Student: How does a binder grip a surface where hydrophobic patches lie among acidic and basic side chains? That is the problem posed by this mostly helical site on a HEPN domain-containing protein from Spirochaetia.

The target sequence is: MGEEQAKIHALNKIVSIIDEKASIYKNERKSMPNARAIAEKKLILDLIDDGMKLAKTILPKPVDLIKDLETLNKQFMNL

The starting minibinder, 74 residues long, is: NHPYFHGASRRLRRLVEIFAPGSPAGREEPPVPVPPEDEMEPEEKLYLEVLRRATREGLSDREAWAIFRAIKAA

Predicted structure:
């Protein structure tokens, strides 16, 4: 029980953090100092990567969630 | 869809739509160039580390910035 439930909890938390930070980045990127924008984007990309890696270990595999994370990863690289 | 990820799926789908090519967010600014971590400037790496810690502890980005400035002042 504990390990699979911990993965589910962690992935839900990671997605929540991605949602929050990506929304802030969208709304505030123009006013961020350069060093802040770079660090924020790096963190968001790392969180997406962590989410994809974690999601691929979950059974049954959340295929649609993984697909959306992969899409967001590509999108965010170009922001 | 997986029953334990209903909220997460909704959040990610919304983000994918917000950042889709041709949306205002996707066309507004040139991309922010993020170098490999070993090529980041010391200030960028310091703030990234502060952000990582703040995120783990549930602190806001505003609180992370205040911590960063305090470290630099020391």
């Amino acid at each position: 029980m504990g390990e699979e439930q911990a993965k589910i909890h962690a992935l839900n938390k990671i997605v929540s953090i991605i949602d929050e930070k990506a929304s802030i980045y969208k709304n505030e990127r123009k006013s961020m100092p350069n060093a802040r924008a770079i660090a924020e984007k790096k963190l968001i990309l790392d969180l997406i990567d962590d989410g994809m890696k974690l999601a691929k270990t979950i059974l049954p595999k959340p295929v649609d969630l993984i697909k959306d994370l992969e899409t967001l990863n590509k999108q965010f690289m170009n922001l | 869809n997986h029953p334990y990820f209903h909220g997460a799926s909704r959040r990610l789908r919304r983000l994918v739509e917000i950042f889709a090519p041709g949306s205002p967010a996707g066309r507004e600014e040139p991309p922010v160039p993020v170098p490999p971590e070993d090529e980041m400037e010391p200030e960028e790496k310091l703030y990234l580390e502060v952000l990582r810690r703040a995120t783990r502890e549930g602190l806001s980005d505003r609180e992370a910035w205040a911590i960063f400035r305090a470290i630099k002042a020391a």

Tutor: It has to cover those patches while giving nearby charges suitable partners. The binder's first helix lies against target V15, L65 and L72, a long loop passes target R29, and the second helix and the start of the third meet the region around target K21, R36 and E40. All the structures and binding effects we discuss are computed predictions, not laboratory measurements.

Student: What does Y47R/D61P do to the starting design?

Tutor: It brings a large predicted loss. Originally, binder Y47 in the second helix rests against target R36 and A39, and binder D61 in the third forms a salt bridge with target K21. The variant cannot be placed reliably, so its contacts are unknown. Arginine might repel target R36, and proline might disturb the backbone, but the two effects cannot be separated. The start remains the current lead.

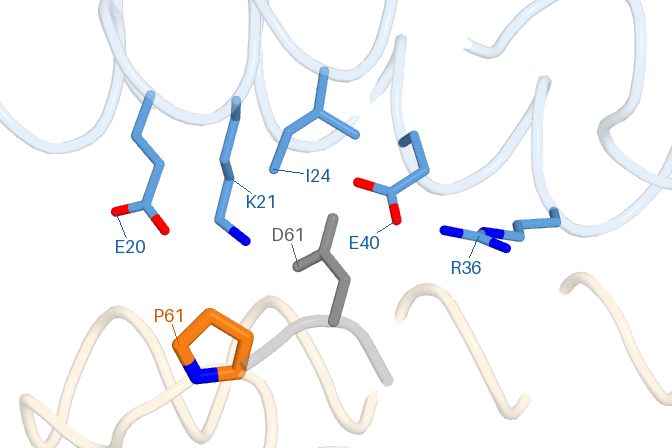
D61P is laid onto the earlier design's pose near target E20, K21, I24, R36 and E40, with the old side chain gray, the new one orange and target residues blue. The close-ups each come from a single predicted structure, whose polar contacts are dashed; the text follows the consensus of the predictions, so the two can differ.

Student: What about D61S alone?

Tutor: This variant scores far above the start and becomes the current lead. Aspartate pairs with target K21 but also sits near the negative charge of target E40. Serine gives up the salt bridge, touches target I24 and hydrogen bonds to R36 and E40. Binder R62 also gains a salt bridge to target E28. Replacing charge repulsion with hydrogen bonding is a likely reason for the gain.

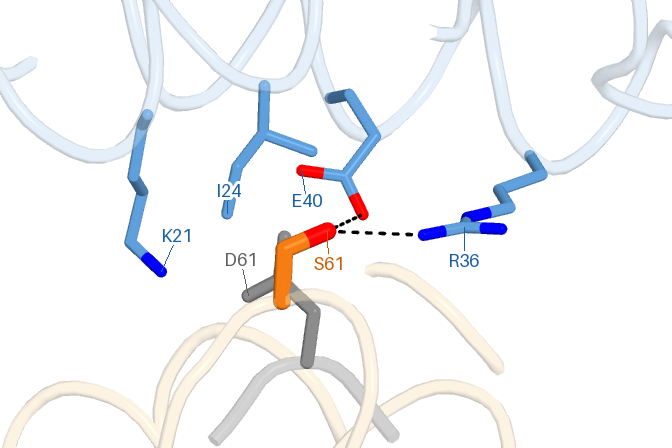
D61S is shown with target K21, I24, R36 and E40.

Student: With S61 in place, how does V16I fare?

Tutor: Predicted binding is essentially unchanged, so valine stays. In the first helix, binder V16 touches target D68 and T71 and makes a backbone hydrogen bond to Q75. Isoleucine keeps all of these and reaches target L72, but that extra contact apparently adds little.

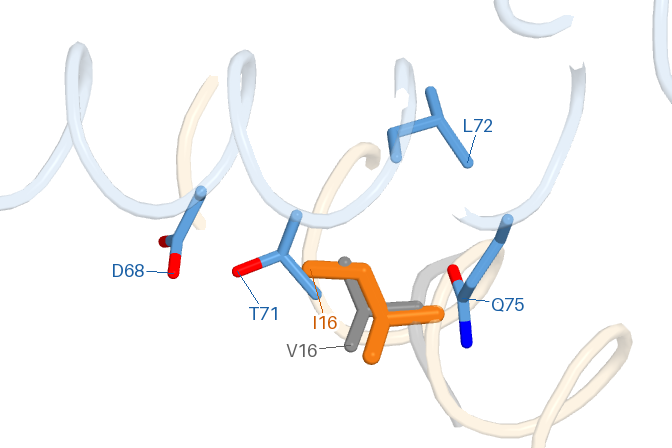
V16I is shown beside target D68, T71, L72 and Q75.

Student: And E29Q/S60E?

Tutor: The predicted effect is strongly negative, and neither loop edit is kept. Glutamine retains the glutamate's contacts with target R29 and K30 and adds a hydrogen bond to R29. Binder S60 only grazes target E20 and K21, and glutamate there finds no stable partner. Binder T55 loses its hydrogen bond to target K21, and binder R62 its salt bridge to target E28. The new charge may unsettle that region, though either edit could be responsible.

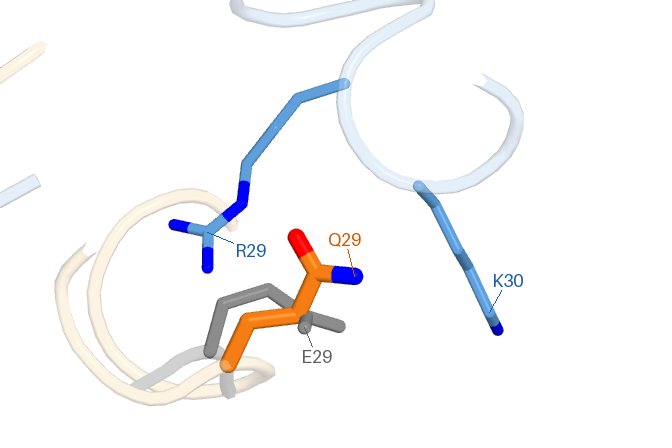
E29Q is shown with target R29 and K30.

Student: What happens with S9Y?

Tutor: It scores about level with the current lead and is not carried forward. Binder S9, in the first helix, scarcely reaches target L65 and D68. Tyrosine lies against target D64 and L65, while binder H2 loses its hold on target P60 and P62. The changes may offset each other.

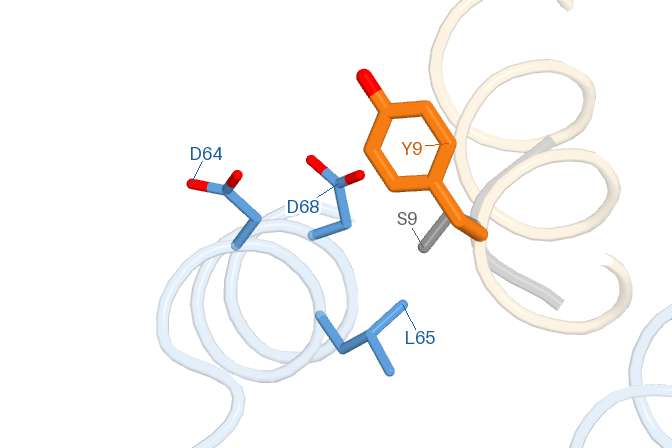
S9Y is shown near target D64, L65 and D68.

Student: How does E29M/E44A compare?

Tutor: It is predicted to strengthen binding, and it becomes the current lead, with S61 retained. Binder E29 touches target R29 and K30, whereas methionine lies along Y25, K26, R29 and L79. In the second helix, alanine keeps the contacts that E44 makes with target A35 and I38, and binder M40 now reaches I38 too. Removing charge beside nonpolar surfaces plausibly helps, but neither edit can be credited alone.

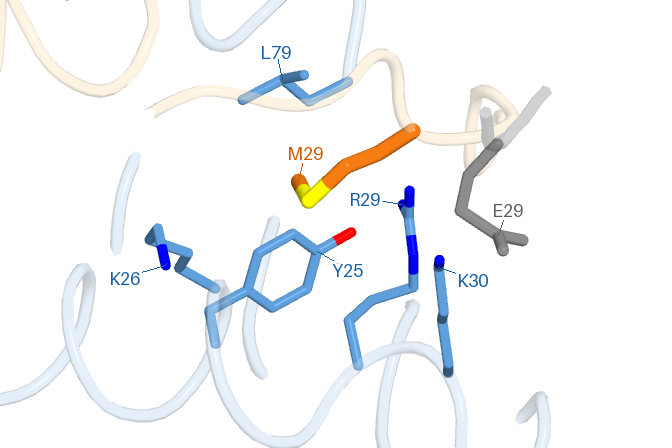
E29M is shown among target Y25, K26, R29, K30 and L79.

Student: What does S61F do on that background?

Tutor: It scores below the current lead, so serine stays. Serine touches target I24 and hydrogen bonds to E40, while phenylalanine leans on R36 instead. Binder Y47 also loses its hydrogen bond to target E40. This spot seems better suited to a small, neutral hydrogen bonding group than to a bulky ring.

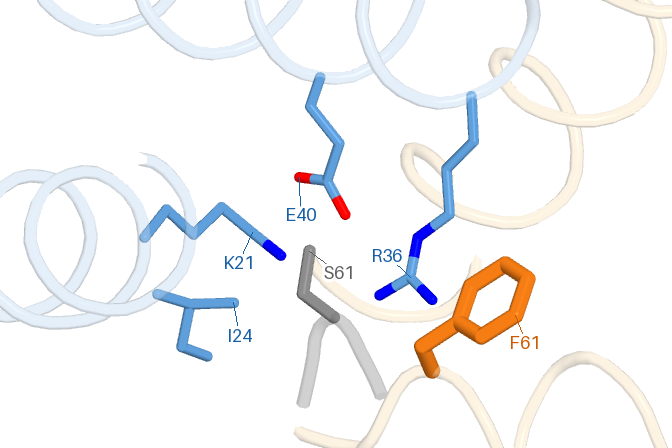
S61F is shown with target K21, I24, R36 and E40.

Student: And L15F, in the first helix?

Tutor: That is a predicted loss, and leucine is retained. Binder L15 fits against target I18, D19 and L72. The ring keeps D19 but trades the two hydrophobic partners for A22 and S23, and the salt bridge from binder R11 to target D19 disappears. Shape appears to matter here as well as hydrophobicity.

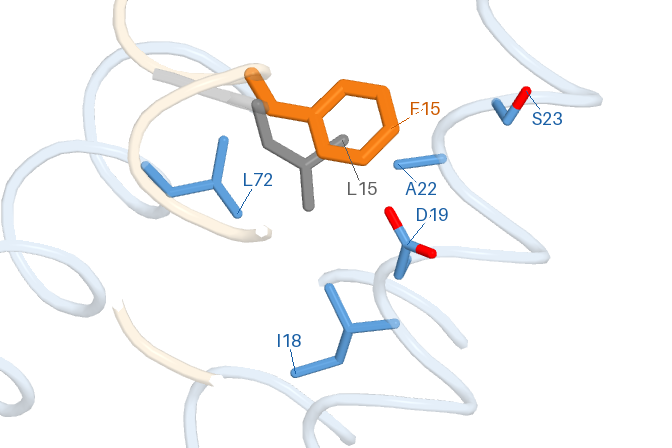
L15F is shown beside target I18, D19, A22, S23 and L72.

Student: What comes of F19Q/L51K?

Tutor: The pair is predicted to weaken binding greatly and is dropped. In the current lead, binder F19 in the first helix nestles among target A22, K26, Q75, F76 and L79, and binder L51 in the second covers target A39, E40 and L43. No dependable arrangement emerges for the variant. Polar replacements probably spoil hydrophobic packing, though each edit's share is unknown.

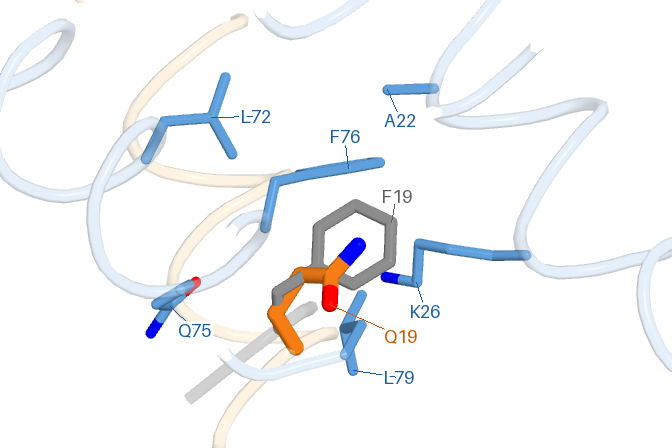
F19Q is shown with target A22, K26, L72, Q75, F76 and L79.

Student: How about V34A, in the long loop?

Tutor: There is no clear predicted change, and valine stays. It rests against target K41 and K42, whereas alanine only brushes K41. Binder M29 also slips off target Y25 and L79 toward K30, which suggests that this loop can rearrange at little cost.

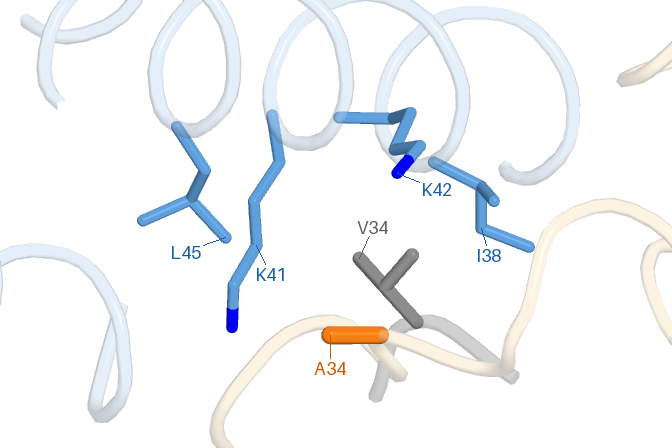
V34A is shown near target I38, K41, K42 and L45.

Student: What is the effect of S9V/A44L?

Tutor: It scores far below the current lead, so both edits are set aside. Valine firms up serine's faint contact with target L65, and leucine meets the same target A35 and I38 as alanine. Nearby, however, binder M40, E43 and Y47 lose contact with target I38, A35 and E40, respectively. Leucine may crowd the second helix, or valine, a poorer helix former than most hydrophobic residues, may not suit the first.

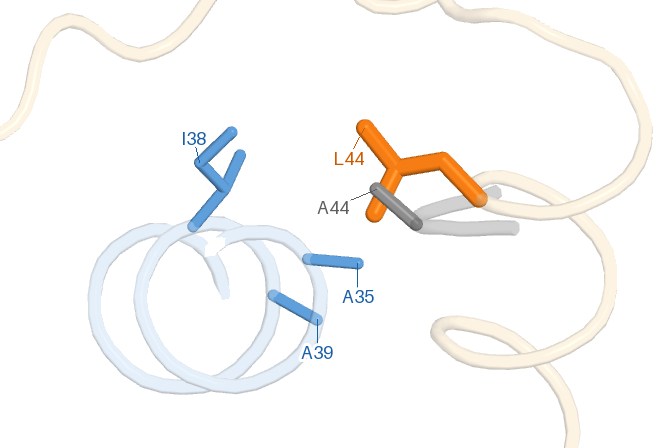
A44L is shown with target A35, I38 and A39.

Student: And L12N?

Tutor: Its predicted effect is negative, so leucine remains. From the first helix, binder L12 contacts target V15, L65, D68 and L69. Asparagine loses V15, and binder R11 lets go of target V15 and D19. A polar amide is probably a poor match for this largely hydrophobic patch.

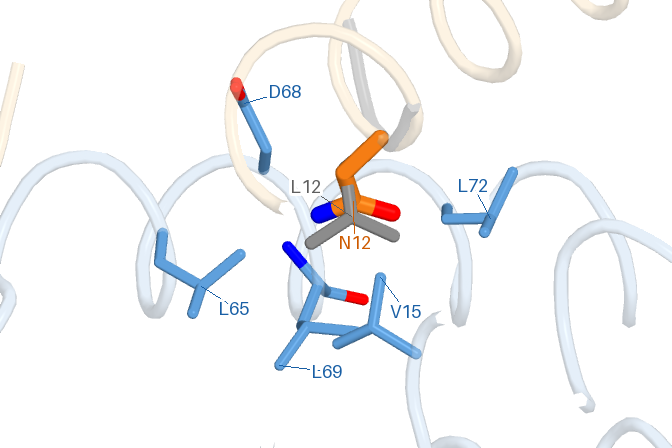
L12N is shown among target V15, L65, D68, L69 and L72.

Student: Where does V16L/M29A fall?

Tutor: It scores roughly even with the current lead, which stands. Leucine keeps target D68 and T71 and adds L72, but lacks the backbone hydrogen bond to Q75. Of methionine's partners, alanine retains only target R29. Either methionine's broader contact is dispensable or leucine compensates for it.

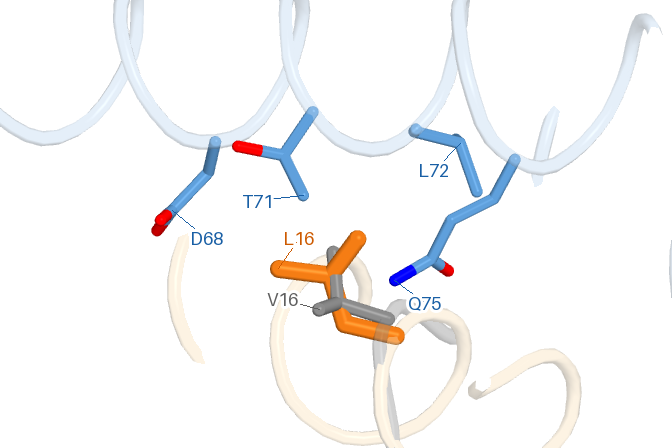
V16L is shown beside target D68, T71, L72 and Q75.

Student: What about T55V, in the second helix?

Tutor: It is predicted to weaken binding, and threonine is kept. Binder T55 touches target K21 and L43 and hydrogen bonds to K21. Valine touches I17 and L43 and makes no such bond. Since the side chains are similar in shape, the missing hydroxyl is the likely cause.

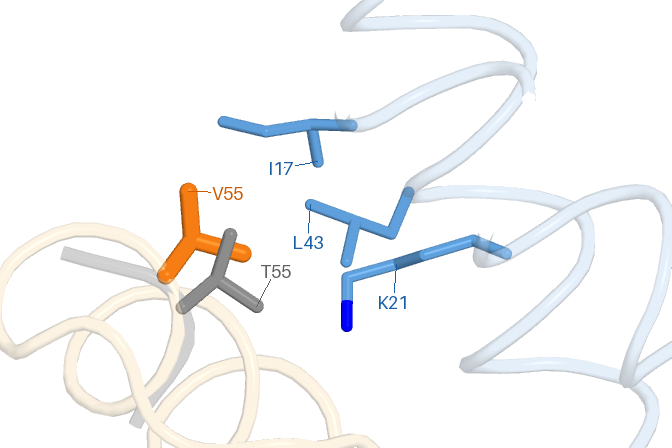
T55V is shown with target I17, K21 and L43.

Student: How does L59F fare?

Tutor: The predicted effect is about neutral, and the edit is not adopted. Both side chains sit in a loop and hardly reach target K21, so the ring presumably has little surface to cover. Contacts gained elsewhere, including a hydrogen bond from binder E41 to target N34, bring no evident benefit.

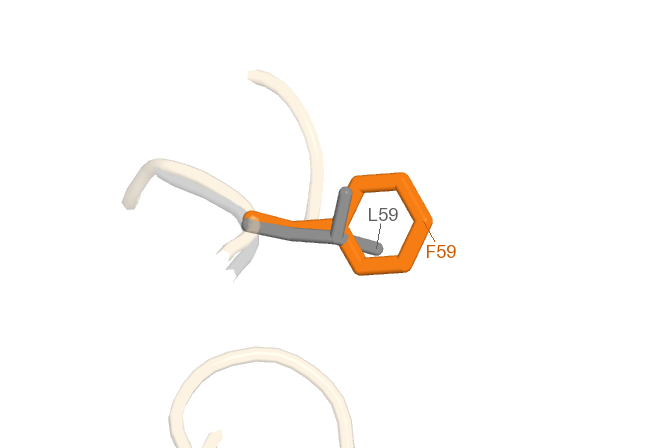
L59F is shown with no target residue close enough to be drawn.

Student: And P31E?

Tutor: Predicted binding stays much the same, so proline remains. It skims target R29, N78 and L79 from the long loop. Glutamate settles against target L79 while binder M29 loses that contact, perhaps an even exchange.

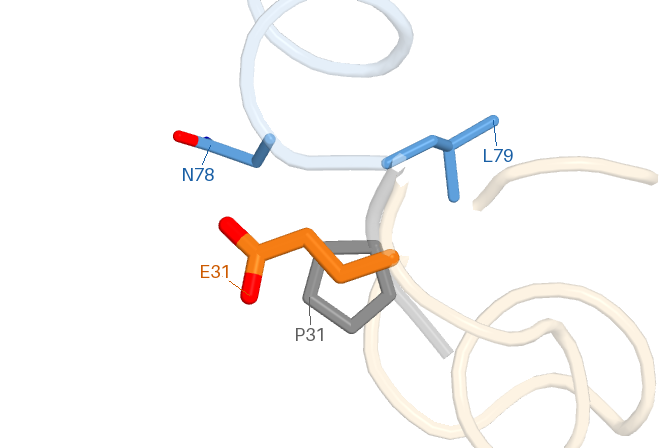
P31E is shown near target N78 and L79.

Student: What does P33I/L51I do?

Tutor: It gives a predicted loss and is not kept. Binder loop position 33 only grazes target I38 either way, and isoleucine at 51 meets the same target A39, E40 and L43 as leucine. These direct contacts do not explain the result. Binder T55 does lose target L43, and changes in branching or loop stiffness could contribute.

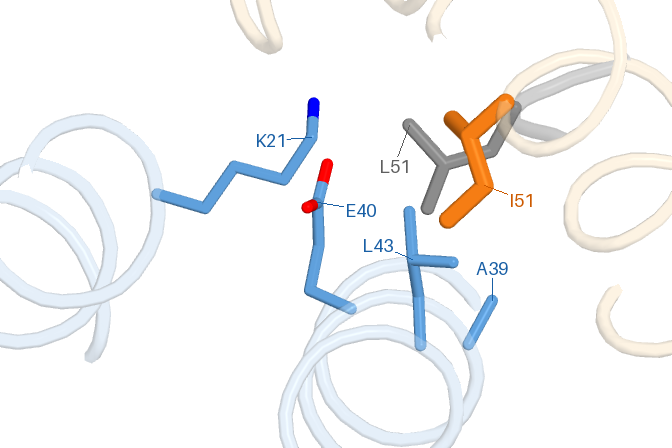
L51I is shown with target K21, A39, E40 and L43.

Student: Which design comes out best overall?

Tutor: The one carrying E29M/E44A/D61S, which scores far above the start and has a confidently predicted interface.

Its sequence is: NHPYFHGASRRLRRLVEIFAPGSPAGREMPPVPVPPEDEMEPEAKLYLEVLRRATREGLSSREAWAIFRAIKAA

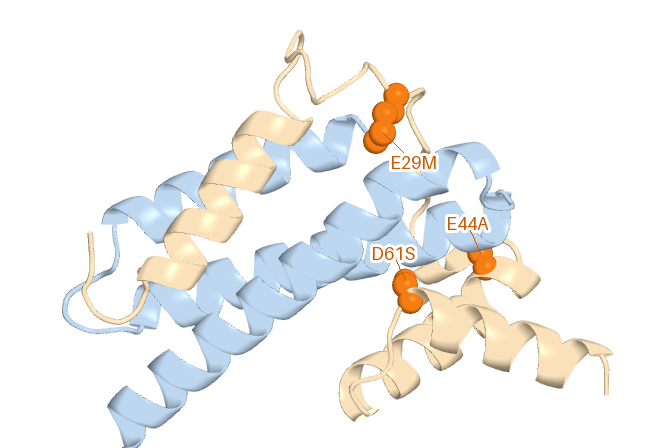
The whole final complex is shown with the target pale blue, the binder pale orange and the side chains of E29M/E44A/D61S as orange spheres.

Student: So what does this target want from a binder?

Tutor: The predictions favor closely fitted hydrophobic contacts with well placed polar groups beside them. On the binder's first helix, that means leucines at 12 and 15, facing target V15, I18, L65 and L72. Binder F19, Y47 and L51 also appear to carry the interface, though that evidence comes from paired edits, and binder arginines pair with target D19, E28, D46 and D68.

Near target K21 and E40, the predictions favor small hydroxyl side chains: threonine at binder 55 and, most clearly, serine at 61. Methionine at 29 and alanine at 44 are favored as a pair, while the single edits at binder 9, 16, 31, 34 and 59 make little difference.

They disfavor an acid or a bulky ring at binder 61, a polar amide at 12, an aromatic ring at 15 and removal of the hydroxyl at 55. Extra contact alone is no assurance of a predicted gain, because the side chain also has to suit the shape and charge of its surroundings.